# Swapping side chains on a nanobody against an ester cyclase

Target, an ester cyclase from Actinomycetes (possibly a single domain): MKQPNGVAQIGEFRRAVPDYDVVHEDFVVGEDRVAVRNTVSGTHQGAFLGFEPTGRRITMRTLDIHQVRDGRIVATWHLEDYGGLLAQLSAPAGAAVPGAWA

Starting nanobody: QVQLVESGGGLVQAGGSLRLSCAASGSIFRLNMMGWYRQAPGKERELVAAIISNGSAKYADSVKGRFTISRDNAKNTVYLQMNSLKPEDTAVYYCNFMRLSSFLPPSERGGYWGKGTPVTVSS

Modelled complex:
């Protein structure tokens, strides 16, 4: 199985950021869909995206689209803002945290 | 496993008010959506209102301005305040609970329904 360069899966993220927390910011309900806008936060404690653990607090914006059938989630499409996360991990210590929702 | 218990339904005259409650118990995951659906005889079940953990809510156009959904996260309970009731609001009202997180495996996302609470609005 081929993986994209520099892209981590949810499993690798959870190992690197074991104290992660997710906040729902907003949502949209359609006939058979629920979309959710999220902020994920935690401490960078494992290797991830080519970085050794930095110990820094990080945030990451994510989006989910859940397909709903008869009041149950039957599929989920998930997108992570790794660009914002990479900017955080590349920035000097103490720099402002990028990636605010617009 | 989540159990949902609705209450507060009944018979009311047009222009009146009712307040529905739905208490959730069991394996409550904090990143969830609770909502009210309704089904009138001969019609499909339709969404009335939904609310997520931060209190953000959405409404069907037919109830905007008349119904208010709210939740008490400490009690895992959602409420539907129904004002200015009309005969077309007559239905069985069902509570729904879904876990909204892509960080959960598919087997844990679940979808649960209450047994429903009937509401009749007489003209």
């Amino acid at each position: 199985m081929k993986q994209p360069n520099g892209v981590a899966q949810i499993g690798e993220f959870r190992r690197a950021v074991p104290d992660y927390d997710v906040v729902h910011e907003d949502f949209v309900v359609g006939e058979d869909r629920v979309a959710v806008r999220n902020t994920v936060s935690g401490t960078h404690q494992g290797a991830f995206l080519g970085f050794e653990p930095t110990g820094r607090r990080i945030t990451m914006r994510t989006l989910d689209i859940h397909q709903v059938r008869d009041g149950r989630i039957v599929a989920t499409w998930h997108l992570e803002d790794y660009g914002g996360l990479l900017a955080q991990l590349s920035a000097p210590a103490g720099a402002a945290v990028p990636g605010a929702w617009a | 496993q989540v159990q949902l218990v609705e209450s507060g339904g009944g018979l009311v005259q047009a222009g009146g008010s009712l307040r529905l409650s739905c208490a959730a118990s069991g394996s409550i995951f904090r990143l969830n959506m609770m909502g009210w659906y309704r089904q009138a005889p001969g019609k499909e079940r339709e969404l009335v209102a939904a609310i997520i953990s931060n209190g953000s809510a959405k409404y069907a156009d037919s109830v905007k301005g008349r119904f208010t959904i709210s939740r008490d996260n400490a009690k895992n309970t959602v409420y539907l305040q129904m004002n200015s009731l009309k005969p077309e609001d007559t239905a069985v009202y069902y509570c729904n609970f879904m876990r909204l997180s892509s960080f959960l495996p598919p087997s844990e996302r679940g979808g649960y329904w209450g047994k429903g609470t009937p509401v009749t609005v007489s003209s």

The site spans the target's β-strands, a helix bearing I10, F13 and R14, and a loop at D70 and G71. The nanobody's CDR1 and CDR2 lie along target residues 21–27, while CDR3 reaches across the strands to the helix.

All structures and outcomes here are computed, not measured, with binding effects predicted by scoring modelled interfaces. Each mutant is built on, and compared with, the best design so far, called the incumbent. Swapped residues are the nanobody's, and the partners they touch are the target's. Numbering is sequential along each chain and follows no antibody scheme.

## I52M/R109K

I52 in CDR2 rests on F27, while R109 in CDR3 packs against I73 and hydrogen-bonds to T76. The mutant scores far below the incumbent. M52 spreads onto H24 and V36, but K109 only grazes its partners, and the nanobody's M33 loses F27. The longer methionine may displace its neighbours.

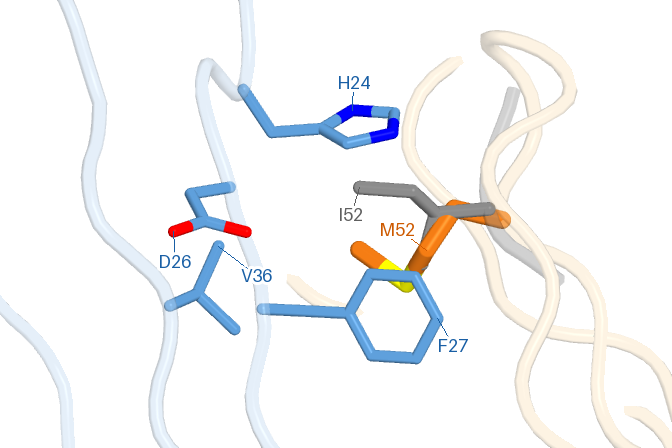
I52M near target H24, F27 and V36, with the old side chain gray, the new one orange and target residues blue. Only one of the repeated predictions is pictured each time, with dashes for its possible hydrogen bonds; only those that persist from model to model count as bonds in the text.

## R30H/N54M/G110L

R30 in CDR1 forms a salt bridge with D21 and bonds to the V22 backbone. N54 in CDR2 bonds to the H24 backbone, and G110 in CDR3 brushes I73. Predicted affinity is lower. H30 hardly reaches D21, M54 merely leans on H24, and L110 finds no lasting partner. Polar links seem to be given up for little return.

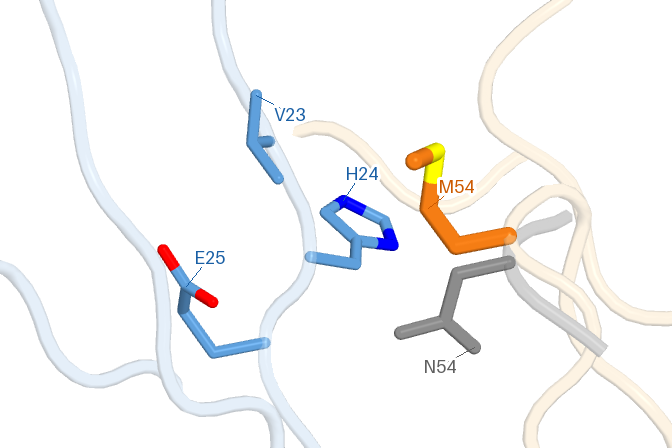
N54M beside target V23, H24 and E25.

## K58A/F103V

K58 in CDR2 lies on F27. F103 in CDR3 nestles among I10, F13, R14, Y20 and V40. This pair comes out behind in the prediction. A58 touches F27 and V29, while V103 keeps a backbone bond to R14 but no longer packs against the helix. In this setting, valine may leave the hydrophobic patch underfilled.

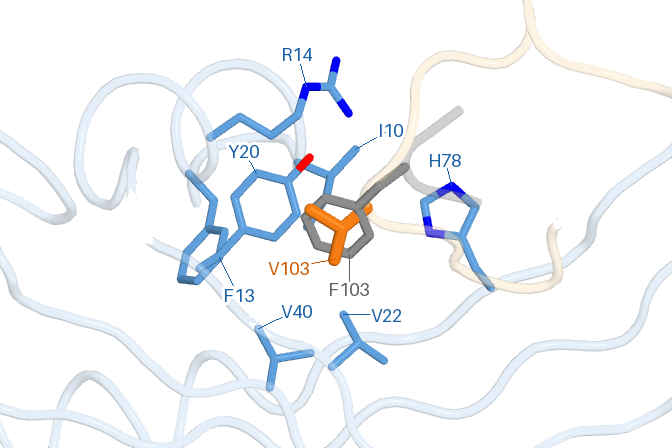
F103V among target I10, F13, R14, Y20 and V40.

## N96I/L100E

Both sites are in CDR3. N96 bonds to the G71 backbone, and L100 contacts H24, V34 and H66, with a backbone bond to H24. The swaps are predicted to be strongly deleterious. I96 has no stable partner, and E100 leaves H24 and V34, lying against H66 and I73. A carboxylate probably suits this largely nonpolar surface poorly.

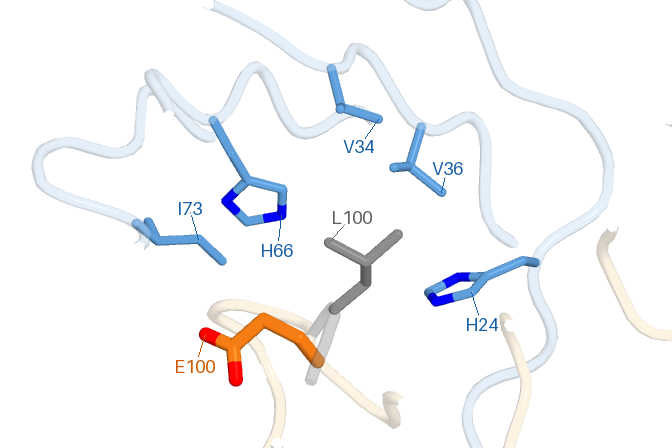
L100E with target H24, V34, H66 and I73.

## I51W/L100I

I51 in CDR2 has no steady contact, whereas L100 sits against H24, V34 and H66. Predicted affinity is much lower. W51 just skims F27, I100 rests only on I73, and the nanobody's L31 loses V22 and H24. Isoleucine's β-branched shape may fit badly, though the bulky tryptophan could also be responsible.

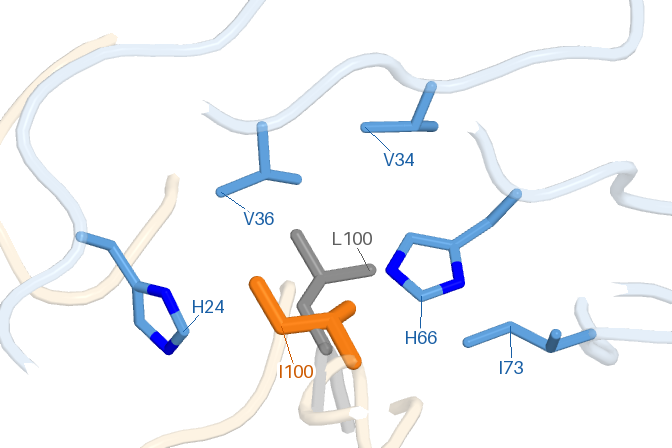
L100I with target H24, V34, H66 and I73.

## S56K/G111K

S56 in CDR2 touches F27, and G111 in CDR3 is only just within reach of G71 and R72. The mutant scores below the incumbent. K56 gains a salt bridge to D26 and a bond to the E25 backbone, but approaches the target's positive R37. K111 leans on G71 and R72, while the nanobody's N96 loses its bond to G71. Nearby like charges may offset the gains.

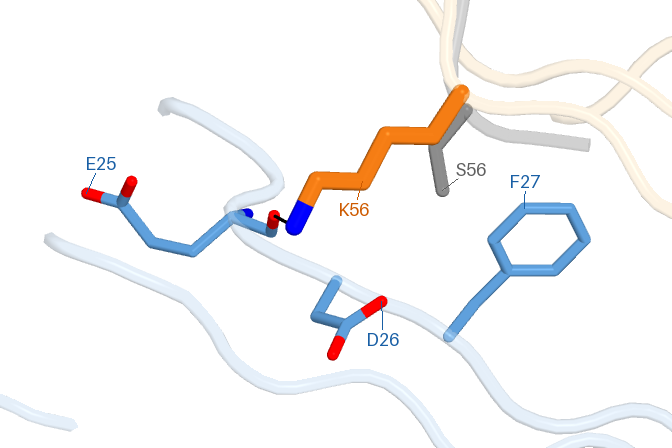
S56K beside target E25, D26 and F27.

## L31R/K58I/L100H

L31 in CDR1 covers V22 and H24, K58 lies on F27, and L100 contacts H24, V34 and H66. The mutant falls far behind in the prediction. No reliable pose emerges, so contacts cannot explain the result. Replacing both leucines with polar residues is one plausible cause.

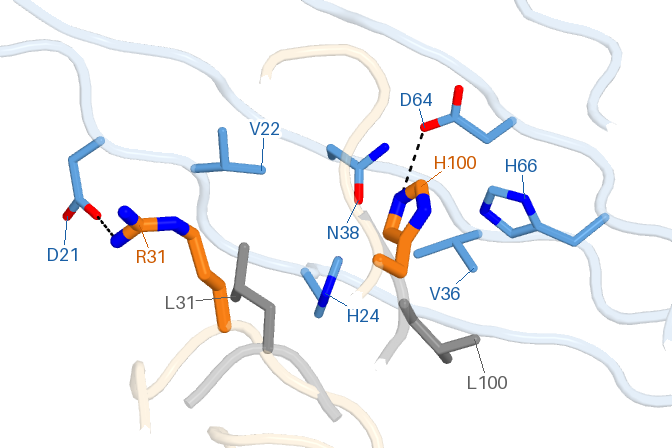
L100H and L31R near target V22, H24 and H66.

## R99F/G111A

In CDR3, R99 grazes I73, and G111 grazes G71 and R72. The change is predicted to be deleterious. F99 remains peripheral and A111 touches R72, while the nanobody's L100 loses hold of H24. The loop may depend on glycine's flexibility at 111.

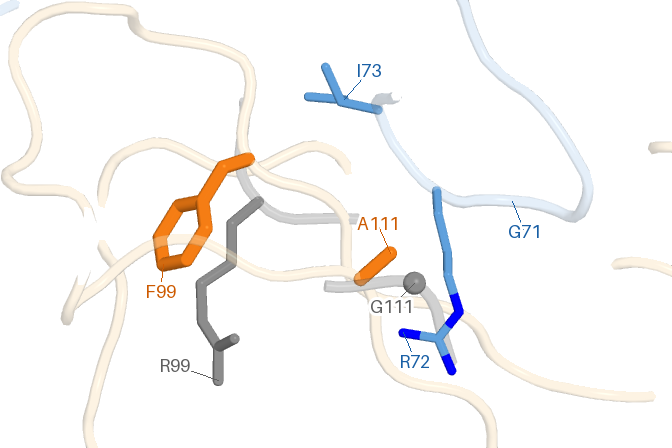
G111A and R99F near target G71, R72 and I73.

## S56R/R99S

S56 rests against F27, and R99 makes only glancing contact with I73. Predicted affinity is lower. R56 keeps F27 and adds a salt bridge to D26, while S99 stays marginal. The contacts offer no clear explanation for the decline.

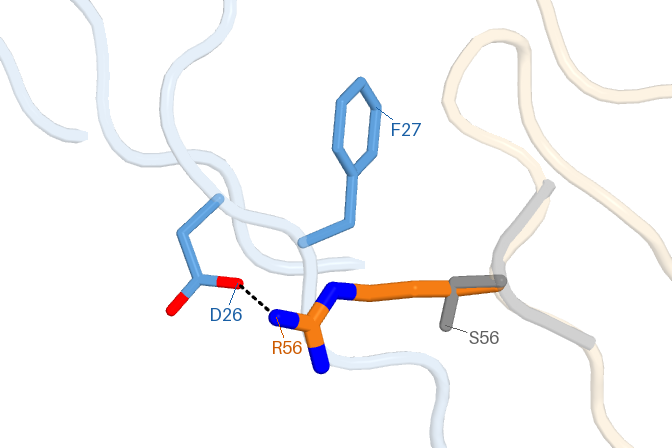
S56R by target D26 and F27, with the old binder laid onto the new pose.

## S102D/R109K

S102 in CDR3 hydrogen-bonds to D64 and H78, while R109 engages I73 and T76. The pair is predicted to be neutral, and the incumbent stays. D102 pairs with R14 and K109 makes a backbone bond to R72, but the nanobody's L100 loses V34 and H66. Gains and losses appear to cancel. R109K is tolerated here, casting suspicion on I52M in the first mutant.

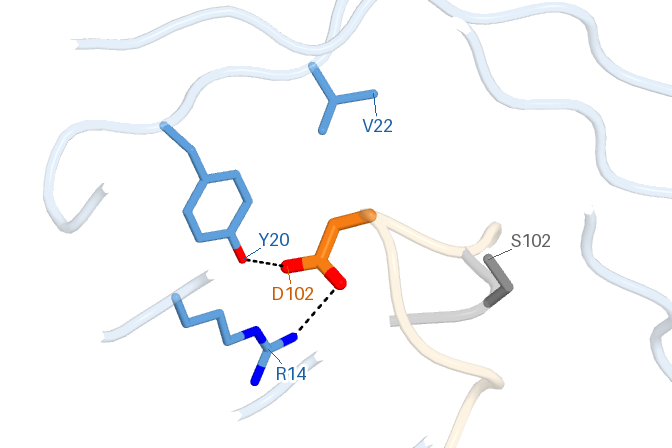
S102D near target R14, Y20 and V22, with the old binder laid onto the new pose.

## L31A/G110D

L31 packs against V22 and H24, and G110 barely reaches I73. The mutant scores above the incumbent and replaces it. A31 keeps both partners despite its smaller size, D110 forms a salt bridge with R72, and the nanobody's F29 settles on V22. A closer CDR1 fit and the new charge pair could each contribute.

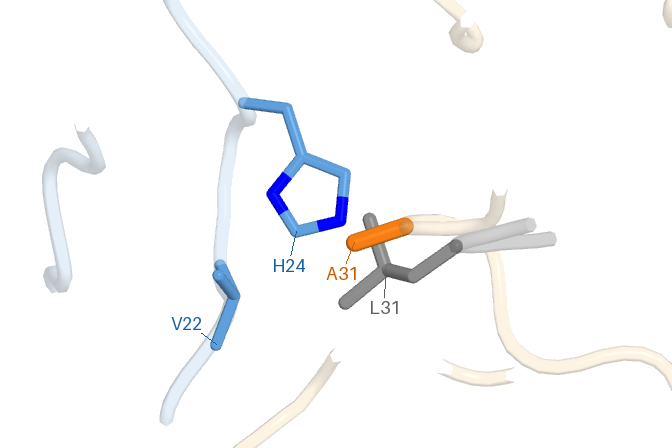
L31A against target V22 and H24.

## I51M/G111Y

I51 skims F27, and G111 skims G71 and R72. This mutant comes out behind in the prediction. M51 has no lasting contact. Y111 reaches V34 and V68, but the nanobody's R30 loses its salt bridge and N54 its bond to H24. The added bulk may pull CDR1 and CDR2 out of position.

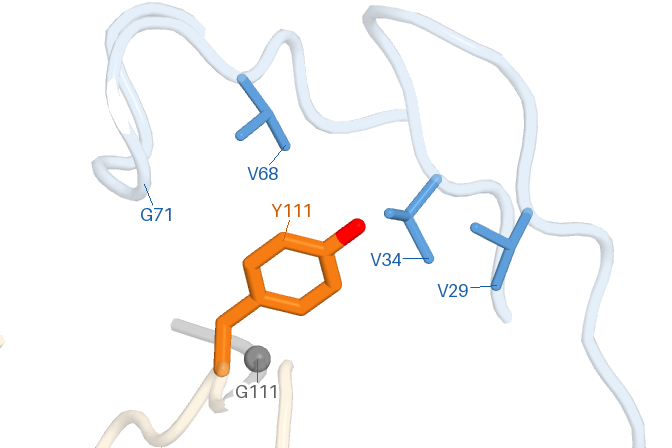
G111Y near target V34, V68 and G71, with the old binder laid onto the new pose.

## N54D/A57S/S102R

N54 bonds to the backbone of H24 and E25, A57 in CDR2 brushes F27, and S102 bonds to D64. Predicted affinity is far lower. R102 forms salt bridges with D64 and E80, but the pose shifts, D54 loses the backbone bonds, and S57 has no steady partner. Aspartate lacks asparagine's donor group, which may matter along this acidic strand edge.

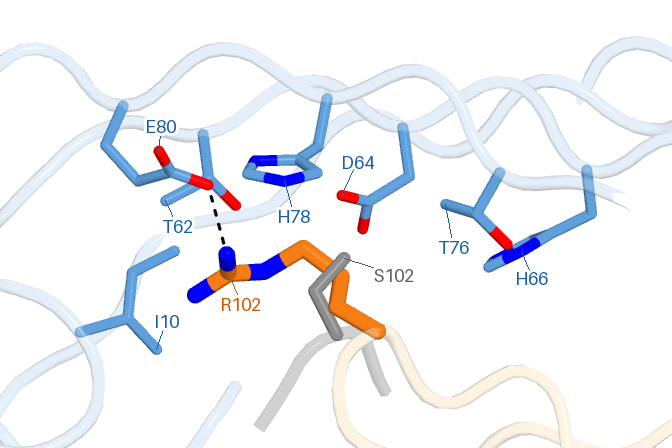
S102R among target I10, D64, H78 and E80.

## R30N/M98R

R30 pairs with D21, and M98 in CDR3 packs against V68 and G71. The swaps are predicted to be beneficial, and both are carried forward. N30 hardly touches D21, but R98 bonds to the G71 backbone. The nanobody's framework also engages, with Y37 on G71 and R45 on D70. A firmer hold on this target loop seems to outweigh the lost CDR1 contacts.

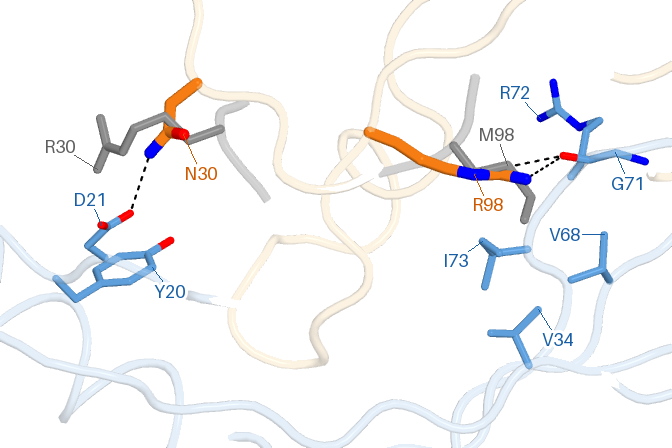
M98R and R30N with target D21, V68 and G71.

## M33F/D110Y

M33 in CDR1 lies on F27. D110 forms a salt bridge with R72 and bonds to the I73 backbone. The mutant scores far below the incumbent. F33 still contacts F27, but Y110 finds no stable partner, and the nanobody's L100 loses N38 and I73. Either new ring might push CDR3 out of place.

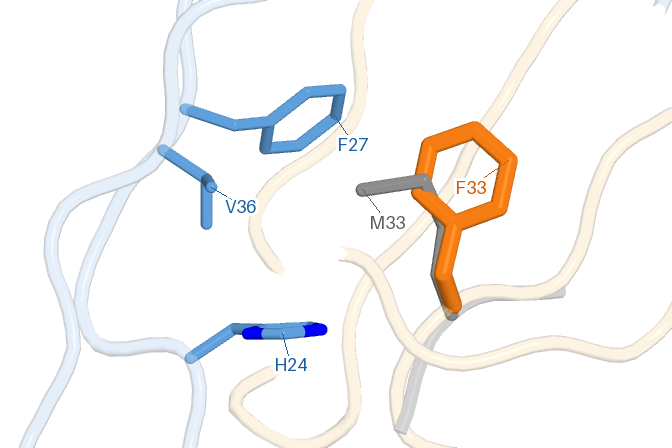
M33F near target H24, F27 and V36.

## N30G/M33G/I52V

N30 grazes D21, M33 touches F27, and I52 packs against H24, D26 and F27. The combination is predicted to be strongly deleterious. The model finds no convincing pose, leaving no contacts to interpret. Trimming both 33 and 52 may strip away the hydrophobic cover over the target's F27.

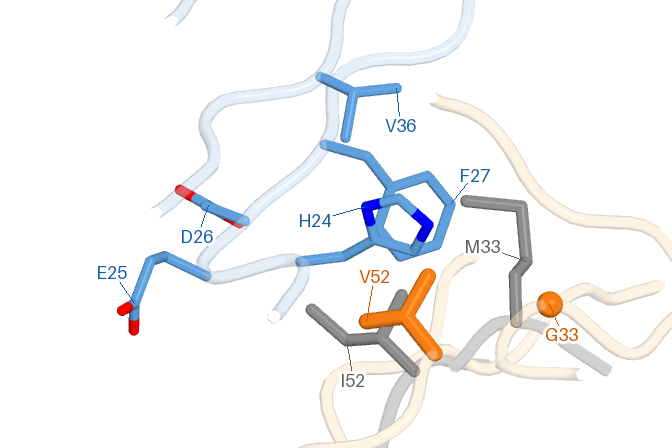
I52V and M33G near target H24, D26 and F27.

## A50P/N54H/F103W

A50 in CDR2 touches F27, and N54 bonds to the E25 backbone. F103 fills the patch around I10, F13, V40 and M60, with backbone bonds to R14 and Y20. Predicted affinity is much lower. P50 keeps F27, H54 trades its bond for contact with V23, and W103 moves toward Q9, F48 and Y82, losing its backbone bonds. Tryptophan may be too large, and proline could distort the CDR2 strand.

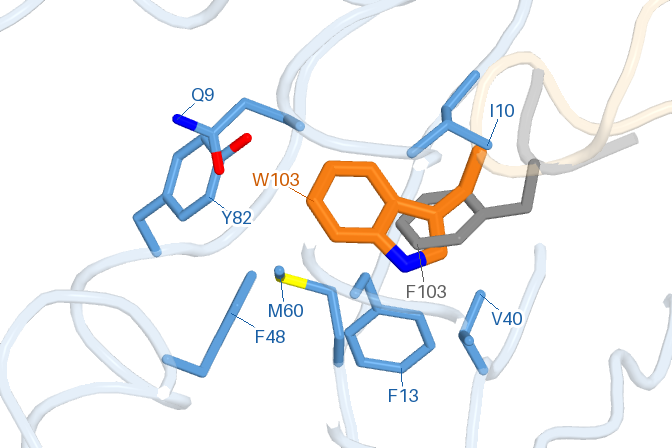
F103W among target Q9, F13, F48, M60 and Y82.

## K58E/D110G

K58 lies against F27 and V29 and bonds to the F27 backbone, while D110 holds R72 and I73. The mutant scores about level with the incumbent, which is retained. E58 lies along F27, V28 and V29, and G110 loses steady contact. Either the R72 salt bridge is dispensable here or E58 makes up for it.

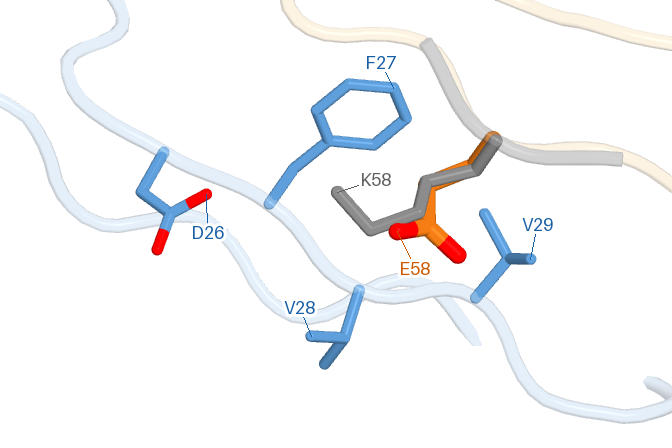
K58E along target F27, V28 and V29.

## L100F/S102F/F103V

L100 covers V34, V36, H66 and I73, with backbone bonds to H24 and N38. S102 touches H78 and bonds to D64 and E80, and F103 occupies the patch beside the helix. The mutant comes out ahead in the prediction and becomes the incumbent. F100 preserves leucine's contacts, F102 packs against I10, T76 and H78, and V103 contacts I10, F13, Y20 and V40. F103V was part of a losing pair earlier, so valine may need the larger neighbours or the altered pose it has here.

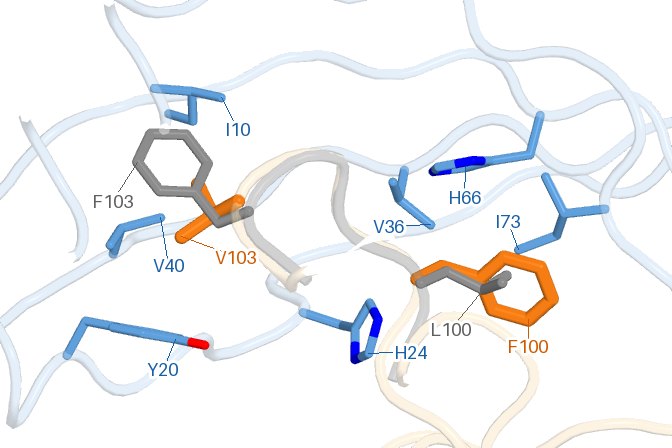
F103V and L100F with target I10, Y20, V36, V40, H66 and I73.

## The resulting nanobody

The best design carries R30N/L31A/M98R/L100F/S102F/F103V/G110D. It scores far above the starting nanobody, and its interface is modelled with confidence.

Final sequence: QVQLVESGGGLVQAGGSLRLSCAASGSIFNANMMGWYRQAPGKERELVAAIISNGSAKYADSVKGRFTISRDNAKNTVYLQMNSLKPEDTAVYYCNFRRFSFVLPPSERDGYWGKGTPVTVSS

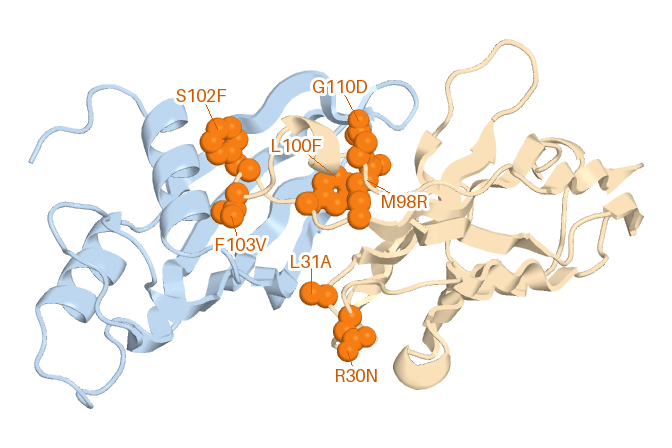
The final complex, with the target pale blue, the nanobody pale orange and side chains that differ from the start as orange spheres.

## What this target wants

Every mutant combines swaps, so preferences at single positions remain inferences. The predictions favor a hydrophobic CDR3 that also makes backbone hydrogen bonds. Nanobody position 100 suits leucine or phenylalanine, covering the target's V34, V36, H66 and I73. Phenylalanine at 102 with valine at 103 fits the surface from H78 across to I10, F13 and V40.

Around the target's F27, the predictions favor keeping the nanobody's M33 and I52, with N54 donating a hydrogen bond to the strand edge. Alanine suffices at 31. At the target's D70–I73 segment, they favor arginine at 98, aspartate or possibly glycine at 110, and support from framework residues E44, R45 and W113.

They disfavor designs with glutamate, histidine or isoleucine at 100, tryptophan at 103, bulky residues at 110, positive charge at 56, or replacements for the nanobody's N54 and G111. Salt bridges alone are a poor guide: several mutants that gain one score below the incumbent, while one that gives up the bridge to the target's D21 scores above it.